The target was PTS sugar transporter subunit IIB from Traorella.

Target sequence: MINVVLVCNAGMSTSLLKARMNELGEGKYSVEAYSEQEYVKHTENADVILVGPQVRYLIDNIKAKTGNKIPVESIDPLAYGRMNATKILEQVDTIVGKK

Starting minibinder sequence: SDRVVEEFLRDMREVLYELAEEGSEEEIIEFFVDFFVGFYRSYRRYLRRRGDRRGERRLRRLMRRFLRIAIRFLERRGLYRAARFLRRILRRI

Co-folded model of the target and the binder:
């Protein structure tokens, strides 16, 4: 089980992307999405943190708040714009494979 | 800085061109609601919390300029429903 935390702003409909990733992943991934105000309390068991392109400017802050212990990357903007869950899960696999 | 907004708008342009090429007005509208409006609200809030009034004015100016360009682009391609929706966004920001 790979624990994925999505960080997006409160005004975005990230529920659809989360649902697609969890559906497509069928038990391999656990995907949860949180706002920039809420995510800190939900990162303890995260294997990777993906940041929505619209809040990419927060990446350094997120790294600092998580002690640089968890990989943090911005979601590919085209994959996000197309709601391409397959491509985003491939991004997750690449990150986790590096350890 | 201007780099954050410029990088975001570069990404927006890239995705807009892809979606327009495939002809899906609904995808374009959803993309602007989720991505463009989401960034504007989030980054404006960020700048406000830091008291960066100059940054707020610059953000608004750059985002409005992008919308005007995107509207013309969509109209030239006959994507009038998407263009009309972007005009509504432009009036609100």
């Amino acid at each position: 089980m790979i624990n994925v935390v999505l960080v997006c702003n409160a005004g975005m409909s990230t529920s659809l992307l989360k649902a697609r990733m969890n559906e497509l992943g069928e038990g391999k991934y656990s995907v949860e999405a949180y706002s920039e105000q809420e995510y800190v309390k939900h990162t303890e068991n995260a294997d990777v943190i993906l940041v929505g392109p619209q809040v990419r400017y927060l990446i350094d802050n997120i790294k600092a708040k998580t002690g640089n212990k968890i990989p943090v990357e911005s979601i590919d903007p085209l994959a996000y714009g197309r709601m391409n869950a397959t491509k985003i899960l491939e991004q997750v696999d690449t990150i986790v494979g590096k350890k | 800085s201007d780099r954050v907004v410029e990088e975001f708008l570069r990404d927006m342009r890239e995705v807009l061109y892809e979606l327009a090429e495939e002809g899906s007005e609904e995808e374009i509208i959803e993309f602007f609601v989720d991505f463009f409006v989401g960034f504007y609200r989030s980054y404006r809030r960020y700048l406000r919390r830091r008291g960066d009034r100059r940054g707020e004015r610059r953000l608004r100016r750059l985002m409005r300029r992008f919308l005007r360009i995107a509207i013309r682009f969509l109209e030239r391609r006959g994507l009038y429903r998407a263009a009309r929706f972007l005009r509504r966004i432009l009036r609100r920001i």

All structures and binding effects described here were computed, and none should be taken as an experimental finding.

## Step 1: Gly38 and Phe39

Adding p.Gly38Arg/p.Phe39Glu to the binder was predicted to make binding far weaker. In the binder's second helix, Gly38 had made a backbone hydrogen bond to target Asn9, and Phe39 had rested against target Gln54. The mutant could not be placed reliably on the target, and the two mutations' effects could not be separated.

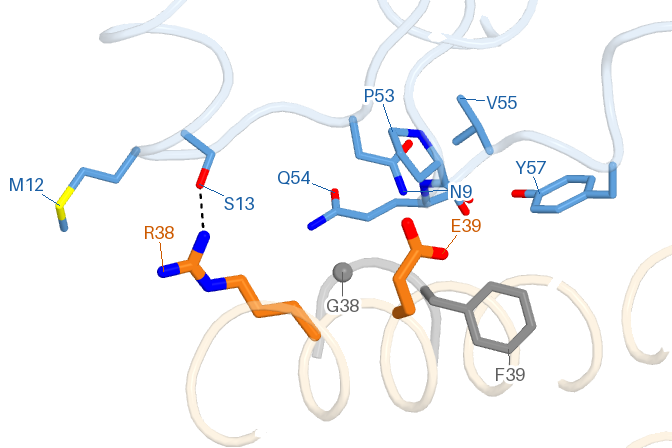
Close-up of p.Gly38Arg/p.Phe39Glu, with old side chains in gray, new ones in orange, and target residues including Asn9, Gln54 and Tyr57 in blue. In every panel, a dashed line is a polar contact in that particular model; the discussion ignores those that don't recur across predictions.

## Step 2: Phe39

With p.Phe39Ile alone, the binder was expected to bind far worse. Again no dependable complex emerged. Isoleucine kept the position hydrophobic, so the contact with target Gln54 probably depended on the ring's size or flat shape.

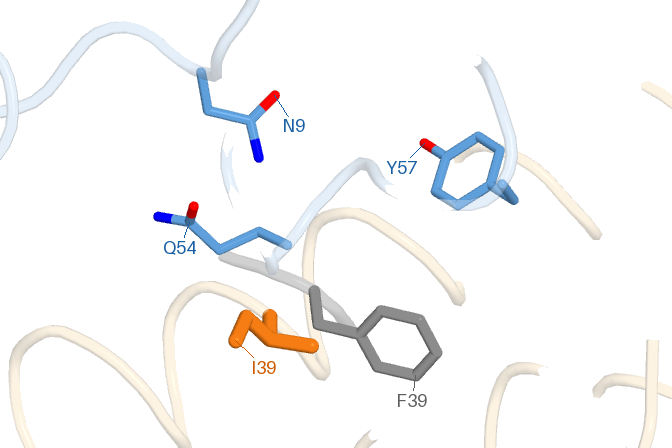
Close-up of p.Phe39Ile with target Asn9, Gln54 and Tyr57.

## Step 3: Phe8

The model indicated that p.Phe8Tyr left the interface about as strong as before. In the first helix, Phe8 had touched target Gln54; tyrosine also reached target Pro53. Elsewhere, binder Glu7 lost its salt bridge to target Arg56, among other changes. The added hydroxyl seemed tolerable, but the starting design remained the current lead.

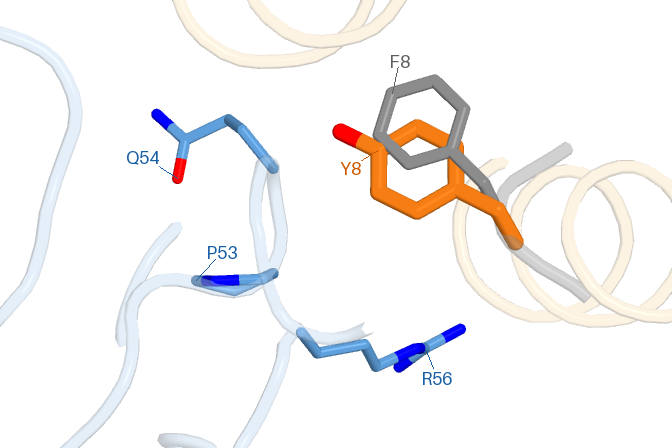
Close-up of p.Phe8Tyr with target Pro53, Gln54 and Arg56.

## Step 4: Tyr43

On introducing p.Tyr43Lys, predicted binding went down sharply. Tyr43, in the second helix, had lain against target Tyr57, and the lysine variant had no trustworthy binding mode. A flexible, charged chain was presumably a poor substitute for an aromatic face.

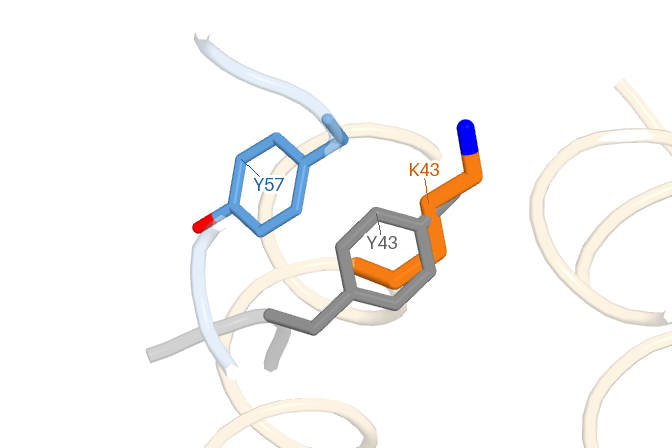
Close-up of p.Tyr43Lys with target Tyr57.

## Step 5: Tyr43 and Arg45

As a result of p.Tyr43Gln/p.Arg45Lys, computed affinity decreased greatly. Besides the Tyr43 contact with target Tyr57, the original binder had a salt bridge from Arg45 to target Glu36. Lysine preserved the charge, yet the mutant's placement was uncertain, and either mutation could have been responsible.

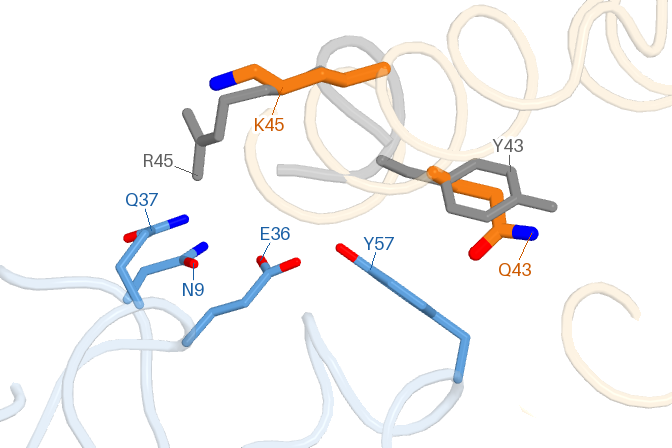
Close-up of p.Tyr43Gln/p.Arg45Lys with target Glu36, Gln37 and Tyr57.

## Step 6: Phe31

Adding p.Phe31Glu was expected to make little difference to binding. Like phenylalanine, glutamate at this second-helix position sat against target Gly81. Binder Asp34 gained a backbone hydrogen bond with target Gln54, while binder Glu18 lost its salt bridge to target Arg82. The phenyl ring appeared dispensable, though the mutation was not kept.

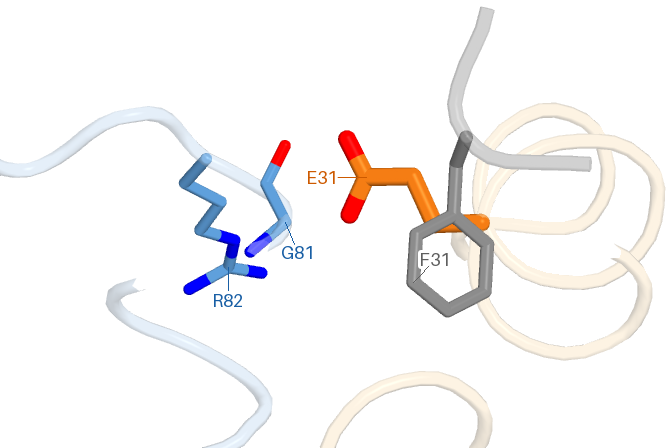
Close-up of p.Phe31Glu with target Gly81 and Arg82.

## Step 7: Tyr43

The binder carrying p.Tyr43Val was predicted to bind much worse. No reliable arrangement was found once valine replaced the ring beside target Tyr57. A small hydrophobic group probably covered too little of that surface.

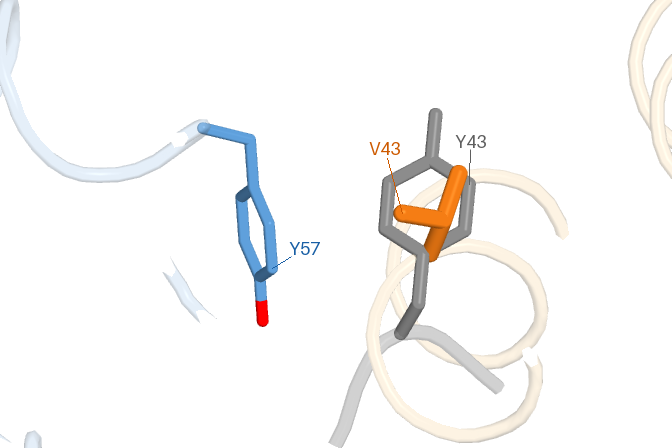
Close-up of p.Tyr43Val with target Tyr57.

## Step 8: Tyr43

According to the model, p.Tyr43Ile greatly weakened the interface. This complex was also poorly defined. Charged, polar and aliphatic replacements had now all fared badly, suggesting that target Tyr57 favored an aromatic partner here, although no other ring was tried.

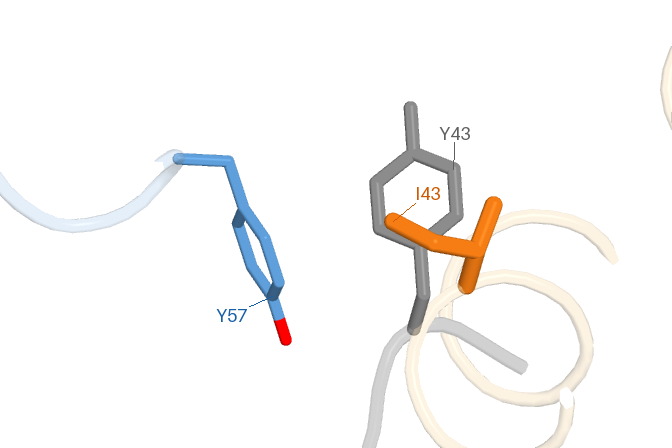
Close-up of p.Tyr43Ile with target Tyr57.

## Step 9: Phe31

With p.Phe31His, predicted binding went up. Where phenylalanine had met target Gly81, histidine hydrogen-bonded to target Ser13 and touched target Met83. Binder Phe35 gained contact with Gly81, while the salt bridge from binder Glu7 to target Arg56 disappeared. A ring that could both pack and hydrogen-bond plausibly offered more than phenylalanine or glutamate had. This design became the current lead.

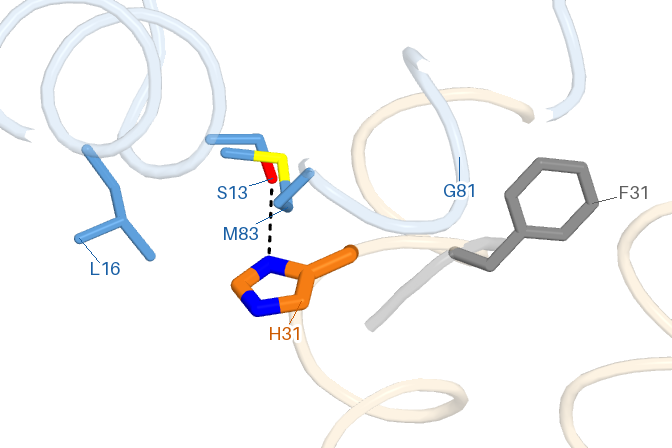
Close-up of p.Phe31His with target Ser13, Gly81 and Met83.

## Step 10: Leu19 and Gly38

As a result of p.Leu19Glu/p.Gly38Arg, modelled affinity decreased. In the first helix, Glu19 turned leucine's contact with target Arg82 into a salt bridge. Arg38 pressed against target Gln54, which glycine had only grazed. However, binder His31 lost its hydrogen bond to target Ser13, and binder Phe8 moved from Gln54 to target Arg56. These losses may have outweighed the gains, but neither mutation could be singled out.

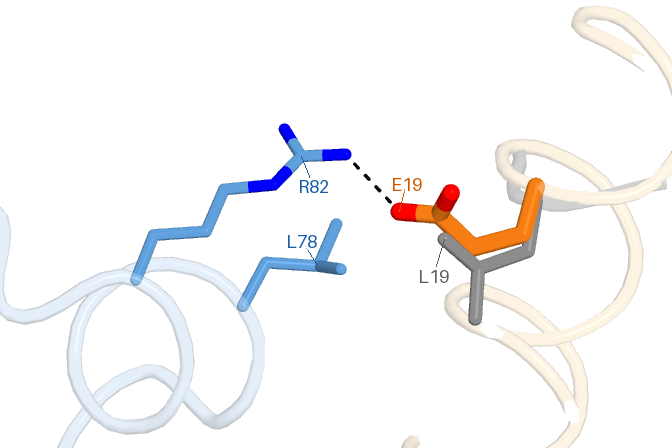
Close-up of p.Leu19Glu with target Leu78 and Arg82, the old binder laid onto the new pose.

## Step 11: Leu19

Adding p.Leu19Phe to the current lead was predicted to make binding weaker. Phenylalanine lay against target Arg82 just as leucine had, so the contacts did not explain the decline.

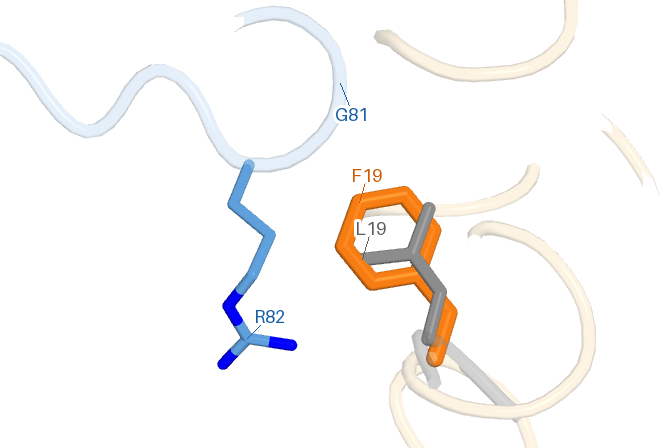
Close-up of p.Leu19Phe with target Gly81 and Arg82.

## Step 12: Ile28

With p.Ile28Leu, the binder was expected to bind better. Ile28, early in the second helix, had made no lasting contact, whereas leucine reached target Arg82 and Met83. Nearby, binder Glu27 gained contact with target Leu16 and a salt bridge to target Arg20, and binder His31 settled against target Ser13. Branching farther from the backbone probably let the side chain reach the target. The mutation joined p.Phe31His in the current lead.

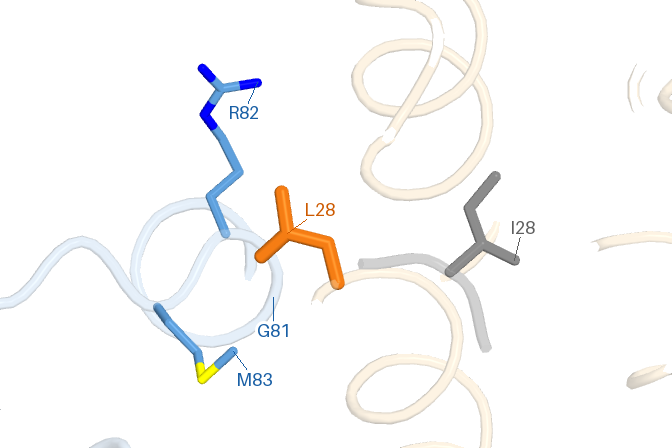
Close-up of p.Ile28Leu with target Gly81, Arg82 and Met83, the old binder laid onto the new pose.

## Step 13: Gly38 and Arg45

The model indicated that p.Gly38Leu/p.Arg45Met severely weakened the interface. Leu38 made fuller contact with target Gln54 than glycine had, but Met45 offered nothing in place of the salt bridge to target Glu36. The binder shifted, separating its Phe8 from Gln54 and its Val15 from target Gly81. Lost charge pairing or added bulk could each have contributed.

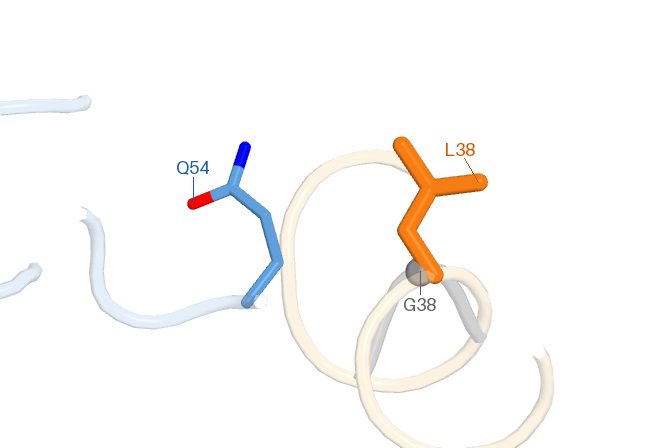
Close-up of p.Gly38Leu with target Gln54, the old binder laid onto the new pose.

## Step 14: Phe35 and Gly38

On introducing p.Phe35Thr/p.Gly38Asp, computed binding went up. Phe35 had spanned target Pro53, Gln54, Tyr80 and Gly81; threonine retained only Gln54 and Tyr80. Asp38, one helical turn along, fitted against target Asn9 and Gln54, which glycine had merely brushed. Binder Phe8 gained contact with Pro53, while binder Phe39 parted from target Tyr57. Short polar side chains may have suited the target's amides, though neither mutation was tested alone. Both were carried into the current lead.

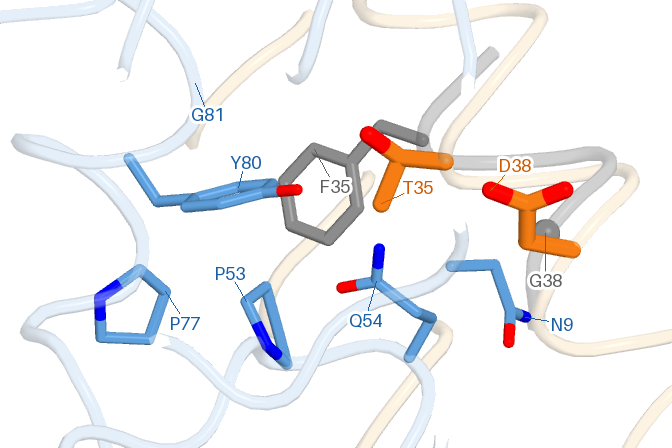
Close-up of p.Phe35Thr/p.Gly38Asp with target Asn9, Pro53, Gln54, Tyr80 and Gly81.

## Step 15: Glu18 and Glu27

As a result of p.Glu18Phe/p.Glu27Met, predicted affinity fell steeply. Phe18, in the first helix, kept glutamate's contact with target Arg82 and added target Leu78. Met27 gave up the salt bridge to target Arg20 and found no stable partner, and binder Glu22 lost its salt bridge to Arg82. Removing negative charge near these arginines was a plausible cause, though the two mutations' shares were unknown.

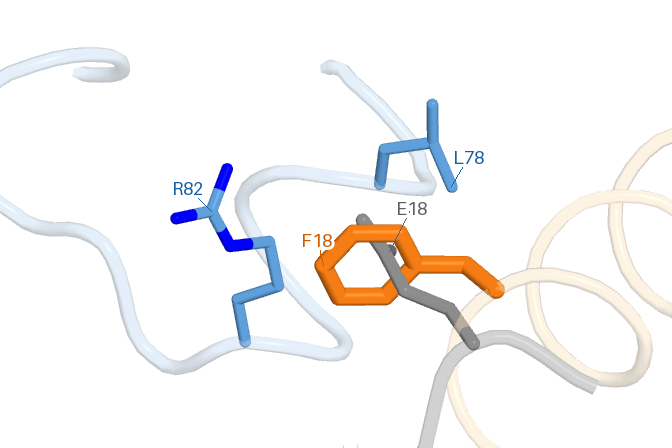
Close-up of p.Glu18Phe with target Leu78 and Arg82.

## Step 16: Glu14

Adding p.Glu14Gln was expected to leave binding essentially unchanged. Both side chains only skimmed target Leu78 from the first helix. Binder Glu18 moved from target Arg82 to Leu78, and binder Asp34 gained a hydrogen bond to the backbone of target Ser13. Charge seemed unimportant at this peripheral position, and the current lead stood.

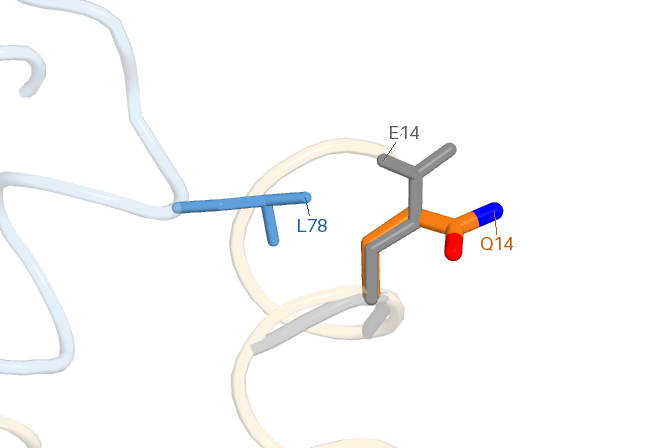
Close-up of p.Glu14Gln with target Leu78.

## Step 17: Leu28

The binder with p.Leu28Glu was predicted to bind about as well as the current lead. Leucine's packing against target Arg82 and Met83 gave way to a salt bridge with Arg82. Binder Gly23 gained a backbone hydrogen bond to that arginine, but binder Glu22 lost its salt bridge to it. Arg82 seemed simply to have changed partners, and leucine was retained.

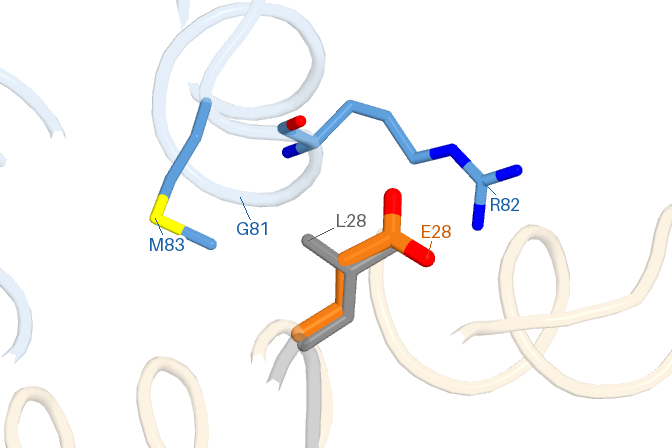
Close-up of p.Leu28Glu with target Gly81, Arg82 and Met83.

## Step 18: Arg45

In the model, p.Arg45Asn greatly weakened the interface. The short, neutral asparagine lost the salt bridge to target Glu36 and made no persistent contact. As in step 13, the binder shifted, taking its Phe8 off target Gln54 and its Val15 off target Gly81. This single mutation suggested that Arg45 helped hold the whole binder in position.

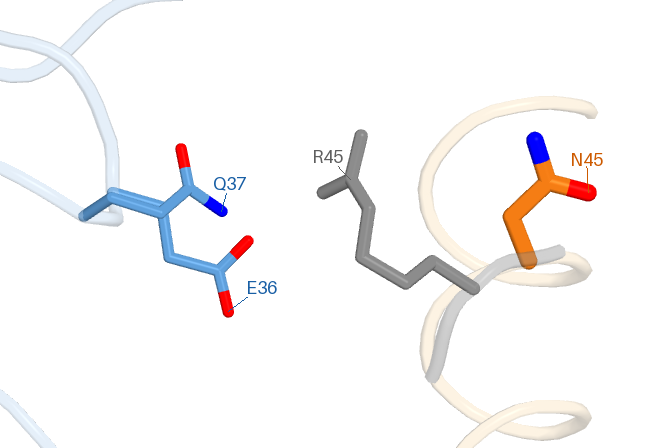
Close-up of p.Arg45Asn with target Glu36 and Gln37.

## The resulting design and the target's preferences

The best design was that of step 14, carrying p.Ile28Leu/p.Phe31His/p.Phe35Thr/p.Gly38Asp. It was predicted to bind far better than the starting design, and its interface was modelled with confidence.

Final sequence: SDRVVEEFLRDMREVLYELAEEGSEEELIEHFVDTFVDFYRSYRRYLRRRGDRRGERRLRRLMRRFLRIAIRFLERRGLYRAARFLRRILRRI

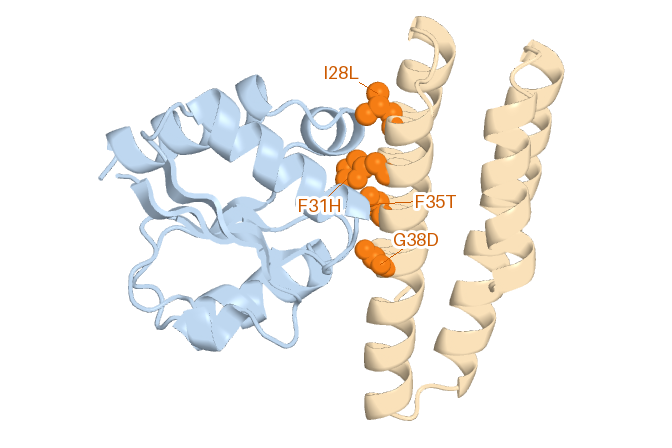
The whole final complex, with the target in pale blue, the binder in pale orange, and side chains that differ from the start as orange spheres.

The predictions favored keeping binder Phe39 against target Gln54, Tyr43 against target Tyr57, and Arg45 paired with target Glu36. Binder Val4 and Tyr46 also flanked Tyr57, Ser42 hydrogen-bonded to Glu36 and Tyr57, and Asp11 paired with target Arg56, although these positions were never varied.

Predicted gains came along the second helix. Binder position 31 favored histidine, a polar ring that could hydrogen-bond to target Ser13 while lying against Tyr80, Gly81 and Met83. Position 28 favored a side chain that reached target Arg82, with leucine and glutamate serving about equally. Positions 35 and 38 favored threonine and aspartate as a pair beside target Gln54. Acidic binder residues at 18, 22 and 27 faced target Arg82 and Arg20, while positions 8 and 14 tolerated conservative changes.

The predictions argued against non-aromatic residues at binder positions 39 and 43, a neutral residue at 45, phenylalanine at 19, and hydrophobic replacement of Glu18 and Glu27 together. Bulky residues at 38 also looked unfavorable, though they were only ever tried alongside other mutations.